User: How does a nanobody grip a helix that carries both charged and polar side chains, with an acidic spot on one side and a strand on the other? That is the problem posed by this site on hyperosmotically inducible protein from Hyphomicrobiales.

Target sequence: MVQKDRRFFGKPPEFLSQRSASTELEAEVASALANDGTVDASDVVVTADHGGVTLAGTVASAQEITRCSQIARGIPGVRHVRNIIGVWGSKI

Starting nanobody: EVQLVESGGGLVQPGGSLRLSCAASGFPISNYVSSWVRQAPGKGLEWIGRIYNDGVIAYNPSLKSLVTISRDNSKNTLYLQMNSLRAEDTATYYCATYSADDSYYYSFEWGQGTTVTVSS

The predicted pose of the binder on its target:
Amino acid sequence: MVQKDRRFFGKPPEFLSQRSASTELEAEVASALANDGTVDASDVVVTADHGGVTLAGTVASAQEITRCSQIARGIPGVRHVRNIIGVWGSKI
Amino acid sequence: EVQLVESGGGLVQPGGSLRLSCAASGFPISNYVSSWVRQAPGKGLEWIGRIYNDGVIAYNPSLKSLVTISRDNSKNTLYLQMNSLRAEDTATYYCATYSADDSYYYSFEWGQGTTVTVSS
């Protein structure tokens, strides 16, 4: 049965609740986007505040917008993702 | 009931190989994004790889040559194959799943982990 609220099943990772360094979270999300290999996130900007992550900028397709959210949500310490990435044809 | 159970951990010699399993019950694992992560003693959590609901797989670049992720939808199970194991690969290995979209009912399920010890 899937729970209706946002929580970990089993024992929660305690270091996630203890990390309050927004710059560390931004770096982890940005690194995950760069290293994933399924998106070109070179024009994506990551900001973090109290576990909320905002993704902005541009990617090449709507599928990549979704993929960026999926990547960010999997990073420990991310509680919410606000995805405002747009699709841009060519950035020249 | 929703559950993830990792298994396959144990003691292995350096250079050895090991396959970990993550059996899902209560939901079809293919509809979710799934990850393997690990935590070595005294260290932070390290991402190993991710399999998206559409079957695309992404790996941590530093581990890509040593690991393979697969999913068997008929058994509702995620696998992690590890090769050429080293002492630094000693860790507790977890699988995790979460919704493939940003739905209101966000669910993030962790298993309890399986411990791999690489030692002679």

Reply: The site includes the target's Arg67, Gln70 and Arg73 on the helix, Asp36 nearby and His80 on the strand. Burying such groups strips away their water, a cost that new partners must repay. Every structure and outcome here is a computed view of the interface, not a laboratory measurement. Numbering runs sequentially along each chain, without an antibody scheme.

User: So if I introduce R50M, does predicted binding go down?

Reply: Yes, it drops steeply. In the binder's CDR2, Arg50 forms a salt bridge with target Asp36 and rests against Ile71. With methionine, the nanobody cannot be placed reliably, which suggests that the charge pair is an anchor. The start remains the running best.

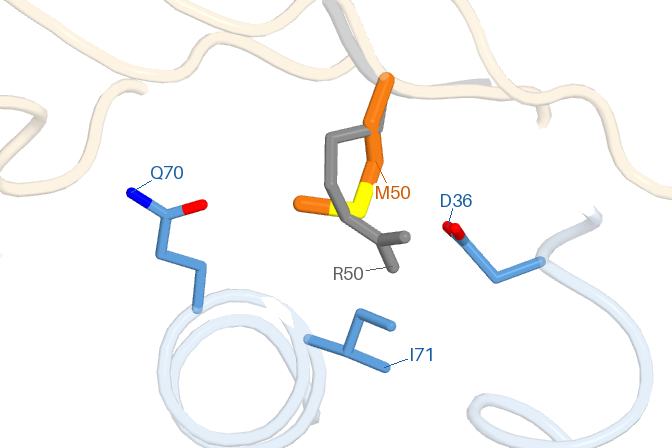
R50M laid onto the earlier pose, with the old side chain gray, the new one orange and target Asp36, Gln70 and Ile71 blue. Dashes in these pictures mark polar contacts in a single prediction; the description keeps to bonds found in a majority of the models.

User: Up, down, or flat: how does the Y98N variant affect predicted binding?

Reply: Flat. Tyr98 in CDR3 hydrogen-bonds to the backbone of target Gln70 and lies against Arg73 and Gly74. Asparagine keeps only the Arg73 contact, and the contacts don't explain why that costs so little. Tyrosine stays.

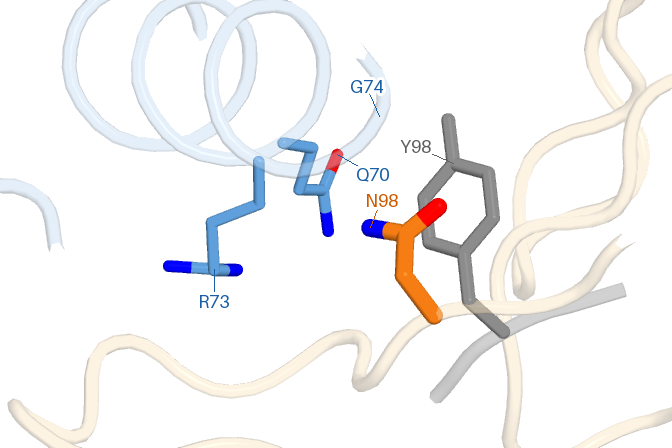
Y98N beside target Gln70, Arg73 and Gly74.

User: Say we engineer D102G into the binder. Gain, loss, or no real change?

Reply: No real change is predicted. Asp102 in CDR3 only grazes target Ser69 and Arg73, so there seems little to lose. With glycine, binder Ser103 gains a backbone hydrogen bond to Arg73, while contacts with target Phe8 and Phe9 are lost. The change is not kept.

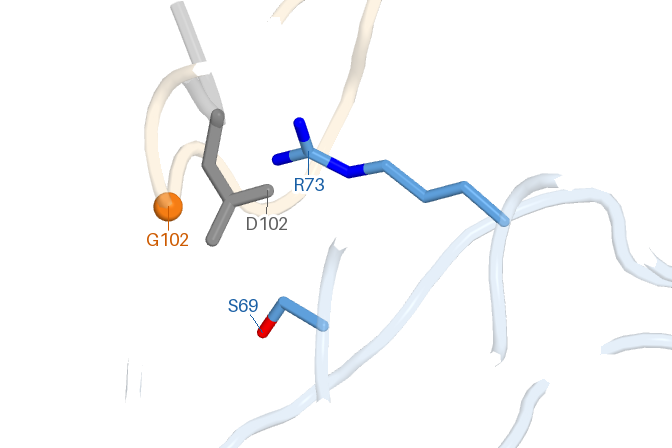
D102G with target Ser69 and Arg73.

User: If I introduce S99D, does modelled binding go down?

Reply: No, it goes up. Either residue at this CDR3 position bonds through its backbone to target Arg73. The gains are nearby: binder Asp101 adds a salt bridge to Arg73, Ser103 adds a backbone hydrogen bond to it, and Tyr104 meets target His80. Extra negative charge may help settle the loop around the arginine. This becomes the running best.

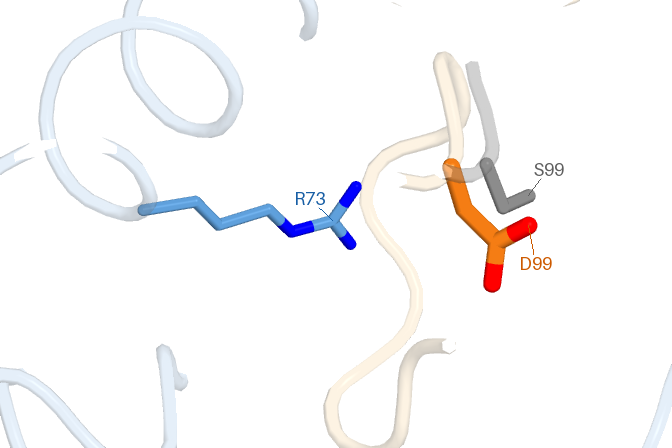
S99D with target Arg73.

User: Up, down, or flat for Y98F?

Reply: Down, in the prediction. Phenylalanine still lies against target Gln70, Arg73 and Gly74, but lacks the hydroxyl for bonding to the Gln70 backbone. Since asparagine also loses that bond and is tolerated in the starting design, polarity may matter more than the bond itself.

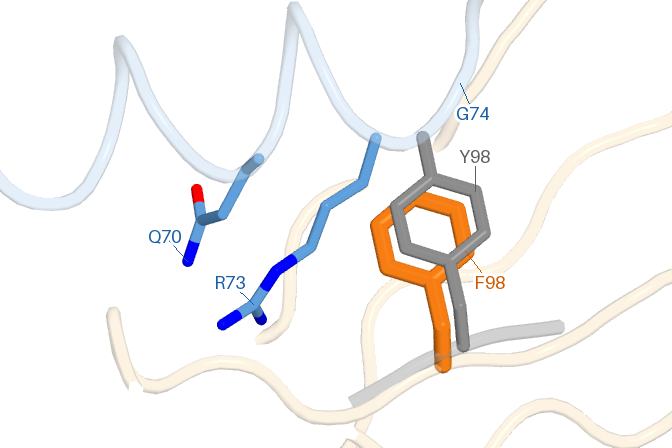
Y98F beside target Gln70, Arg73 and Gly74.

User: Say we build in Y52F. Gain, loss, or no real change in predicted binding?

Reply: Loss. Tyr52 in CDR2 hydrogen-bonds to target Asp36 and presses against Arg67 and Gln70. Phenylalanine keeps the latter two and adds target Thr38 and Ile71, but that packing apparently cannot replace the hydroxyl's bond to the carboxylate.

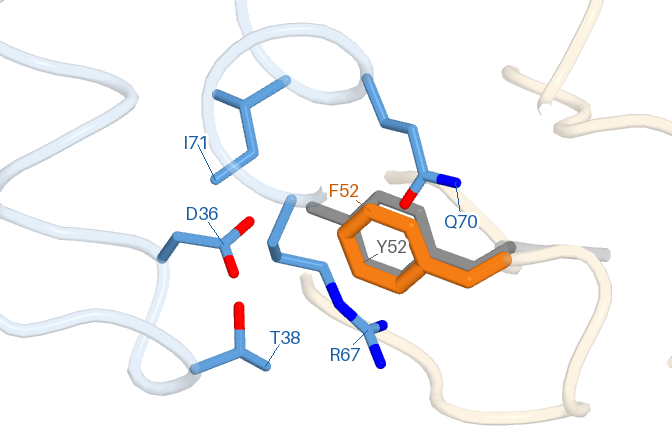
Y52F among target Asp36, Thr38, Arg67, Gln70 and Ile71.

User: And with Y106F, does computed binding go down?

Reply: No, it rises. Tyr106 in CDR3 sits against target Arg73, Arg79 and His80. Phenylalanine keeps all three and reaches Val78 too, while binder Asp102 gains a hydrogen bond to target Thr66. Without a hydroxyl to accommodate, the ring may nestle closer. Y106F joins S99D in the running best.

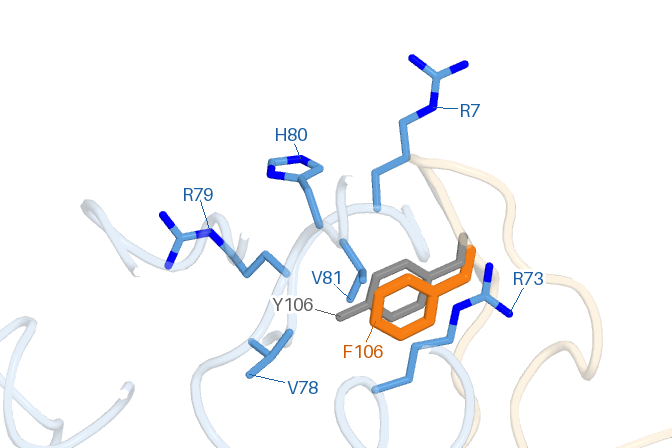
Y106F with target Arg7, Arg73, Val78, Arg79, His80 and Val81.

User: Up, down, or flat: what does D101S do to predicted binding?

Reply: Down. Serine preserves this CDR3 position's backbone hydrogen bond to target Arg73 but gives up the salt bridge, and binder Asp102 loses its bond to target Thr66. The negative charge probably helps hold the loop on the helix.

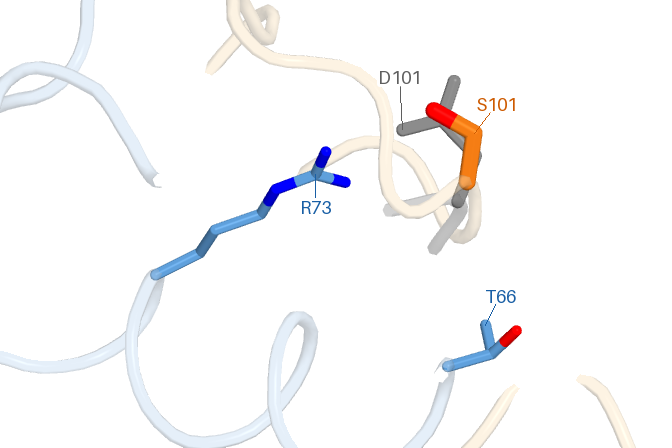
D101S with target Thr66 and Arg73.

User: Suppose we make Y105R. Gain, loss, or no real change?

Reply: A large predicted loss. Tyr105 in CDR3 leans on target His80, whereas arginine finds no lasting partner. The binder also loses its salt bridge to target Arg73 and hydrogen bonds to Gln70 and Thr66, so the ring may brace more of the interface than it touches.

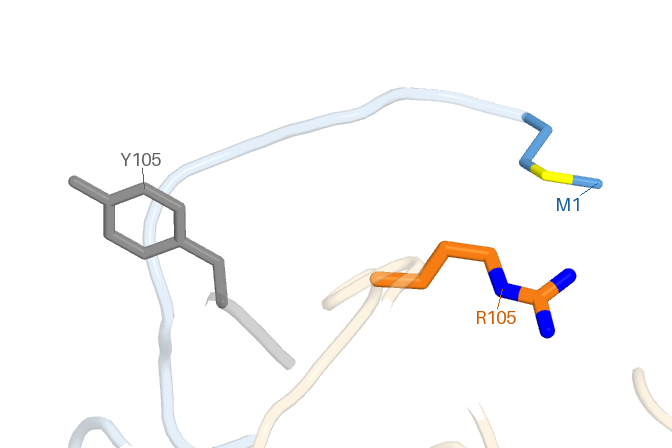
Y105R with target Met1, the old binder laid onto the new pose.

User: If I introduce F108R, does predicted binding fall?

Reply: No, it goes up. Phe108 in CDR3 merely brushes target Arg6 and Arg73. Arginine hydrogen-bonds to the target backbone at Arg73, Ile75, Pro76 and Val78, and both it and binder Trp110 contact Pro76. The end of a helix exposes carbonyl oxygens, which suit arginine's donors. That seems to outweigh the hydrogen bonds to target Gln70 that binder Asn53 and Tyr98 give up. F108R is added to the running best.

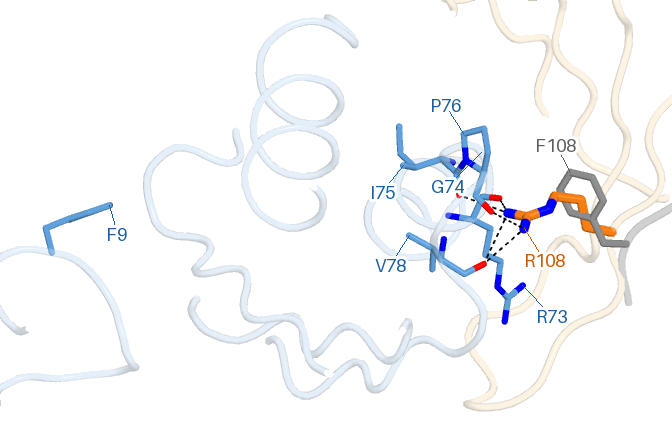
F108R with target Phe9, Arg73, Gly74, Ile75, Pro76 and Val78.

User: Is expected binding up, down, or flat with V56Y?

Reply: Far down. Val56 in CDR2 skims target Thr38 and Arg67. Tyrosine makes firmer contact with Thr38, but binder Asp102 loses its bond to target Thr66. Crowding is possible, though the contacts don't account for so large a drop.

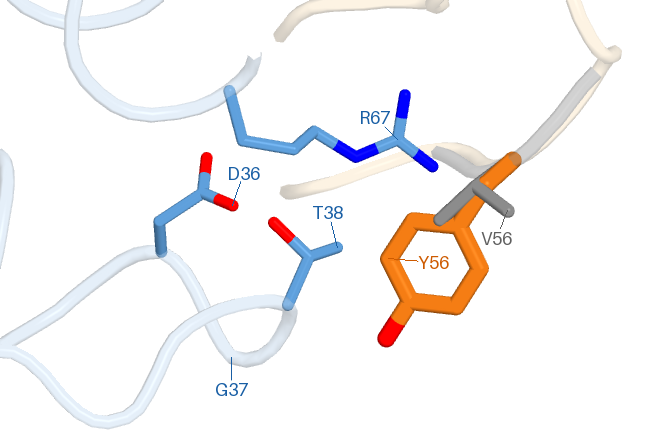
V56Y with target Asp36, Gly37, Thr38 and Arg67, the old binder laid onto the new pose.

User: Say we put in A100K. Gain, loss, or no real change?

Reply: A heavy loss, as modelled. Like Ala100 in CDR3, lysine makes a backbone hydrogen bond to target Gln70, but the nanobody shifts and its Asp102 leaves target Thr66. A long, positive side chain probably fits poorly so near target Arg73.

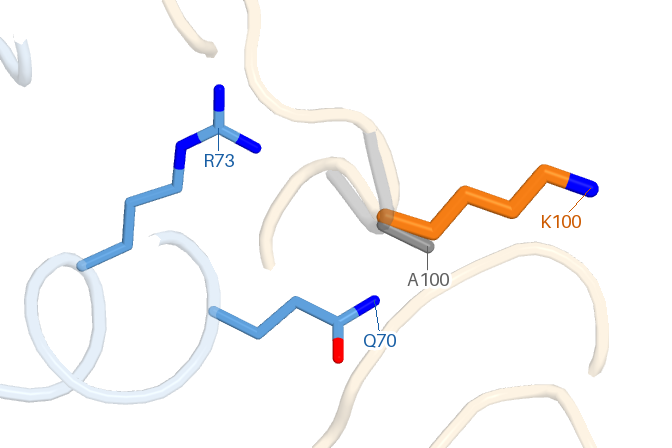
A100K beside target Gln70 and Arg73.

User: So if I introduce Y52R, does predicted binding go down?

Reply: Yes, sharply. Tyrosine's bond to target Asp36 and its packing against Arg67 and Gln70 give way to a complex with no dependable arrangement. Arginine could in principle pair with Asp36, but it lacks the ring and may be repelled by Arg67.

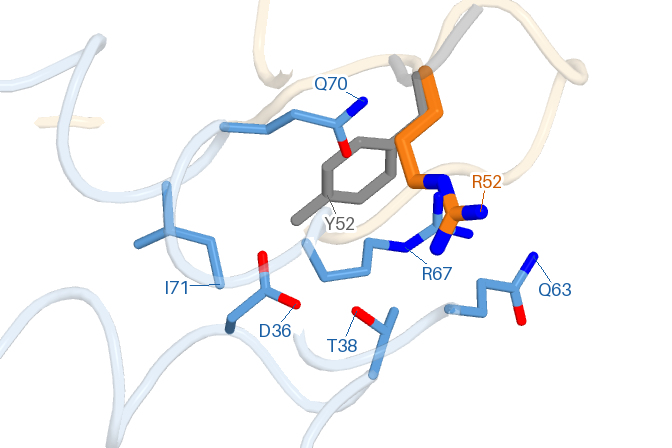
Y52R laid onto the earlier pose, with target Asp36, Thr38, Gln63, Arg67, Gln70 and Ile71.

User: Up, down, or flat for the Y98I variant?

Reply: Predicted binding is far down. Of tyrosine's contacts with target Gln70, Arg73 and Gly74, isoleucine retains only Arg73, and binder Arg108 lets go of target Pro76. A branched, nonpolar side chain may disturb the loop in a way asparagine does not, although those variants have different backgrounds.

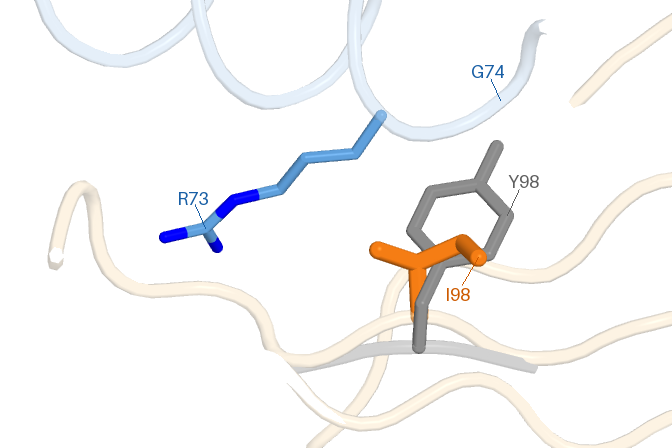
Y98I with target Arg73 and Gly74, the old binder laid onto the new pose.

User: Suppose we engineer S103L. Gain, loss, or no real change in computed binding?

Reply: A large loss. Ser103 in CDR3 bonds through its backbone to target Arg73, and with leucine no convincing binding mode emerges. Leucine has the same backbone groups, so the likelier trouble is its greasy bulk in this part of the loop.

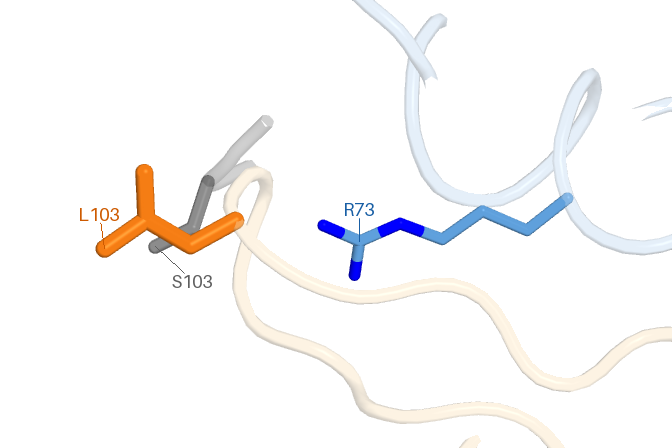
S103L laid onto the earlier pose, with target Arg73.

User: Does predicted binding go down if I introduce Y98R?

Reply: Yes, by a wide margin. Tyrosine covers target Gln70, Arg73 and Gly74, while arginine leaves the nanobody's placement uncertain. Repulsion from Arg73 is a plausible cause, but there are no trustworthy new contacts to confirm it.

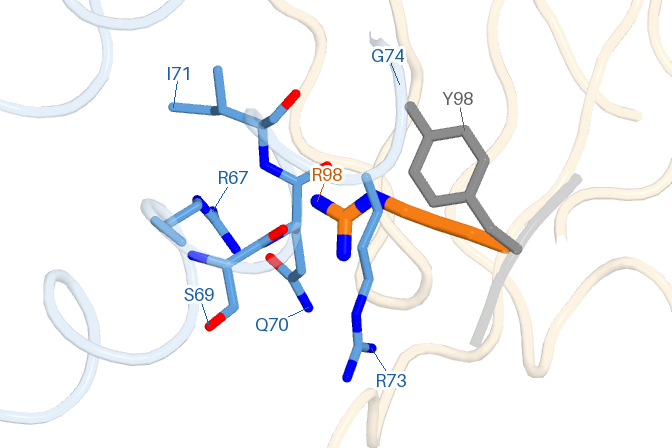
Y98R laid onto the earlier pose, with target Arg67, Ser69, Gln70, Ile71, Arg73 and Gly74.

User: Up, down, or flat: how does D99Y affect modelled binding?

Reply: Steeply down. The backbone bond to target Arg73 survives, and binder Tyr98 regains its bond to target Gln70. However, the nanobody moves, losing hydrogen bonds to target Gln63, Thr66 and Ile75. Serine also ranks below aspartate here, so lost charge may contribute, with the ring's bulk probably adding to the damage.

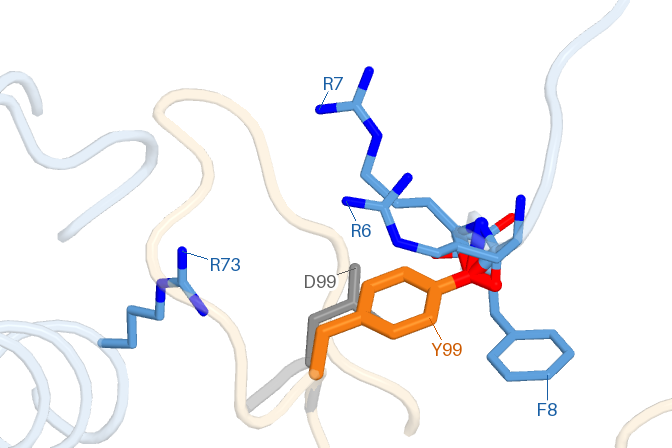
D99Y with target Arg6, Arg7, Phe8 and Arg73, the old binder laid onto the new pose.

User: Which design comes out best overall?

Reply: The one carrying S99D, Y106F and F108R. It is predicted to bind far better than the start, with moderate confidence in the modelled interface.

Its sequence: EVQLVESGGGLVQPGGSLRLSCAASGFPISNYVSSWVRQAPGKGLEWIGRIYNDGVIAYNPSLKSLVTISRDNSKNTLYLQMNSLRAEDTATYYCATYDADDSYYFSREWGQGTTVTVSS

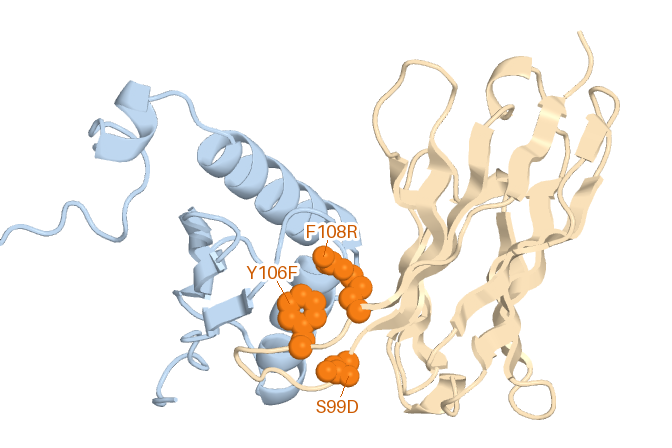
The whole final complex, with the target pale blue, the binder pale orange and the S99D, Y106F and F108R side chains as orange spheres.

User: What does this target want from a binder?

Reply: The predictions favor an acidic CDR3 gathered around target Arg73, with backbone hydrogen bonds from binder Asp99, Asp101 and Ser103 and a salt bridge from Asp101. They also favor aromatic residues against target His80, here Tyr104, Tyr105 and Phe106, and an arginine at binder position 108 to meet the backbone where the helix ends. Binder position 98 suits tyrosine, with asparagine tolerated in the starting design.

In CDR2, the preferred partners for target Asp36 are the charge of Arg50 and the hydroxyl of Tyr52. Binder Asp54 pairs with target Arg67, though no variant tests it.

The predictions argue against removing those Asp36 partners, adding bulk at binder positions 56, 99, 100 or 103, and placing a purely nonpolar side chain at 98. Positive charge fares badly at 52, 98, 100 and 105. On this arginine-rich surface, it appears to pay only where it fits against a carboxylate or a cluster of backbone carbonyls.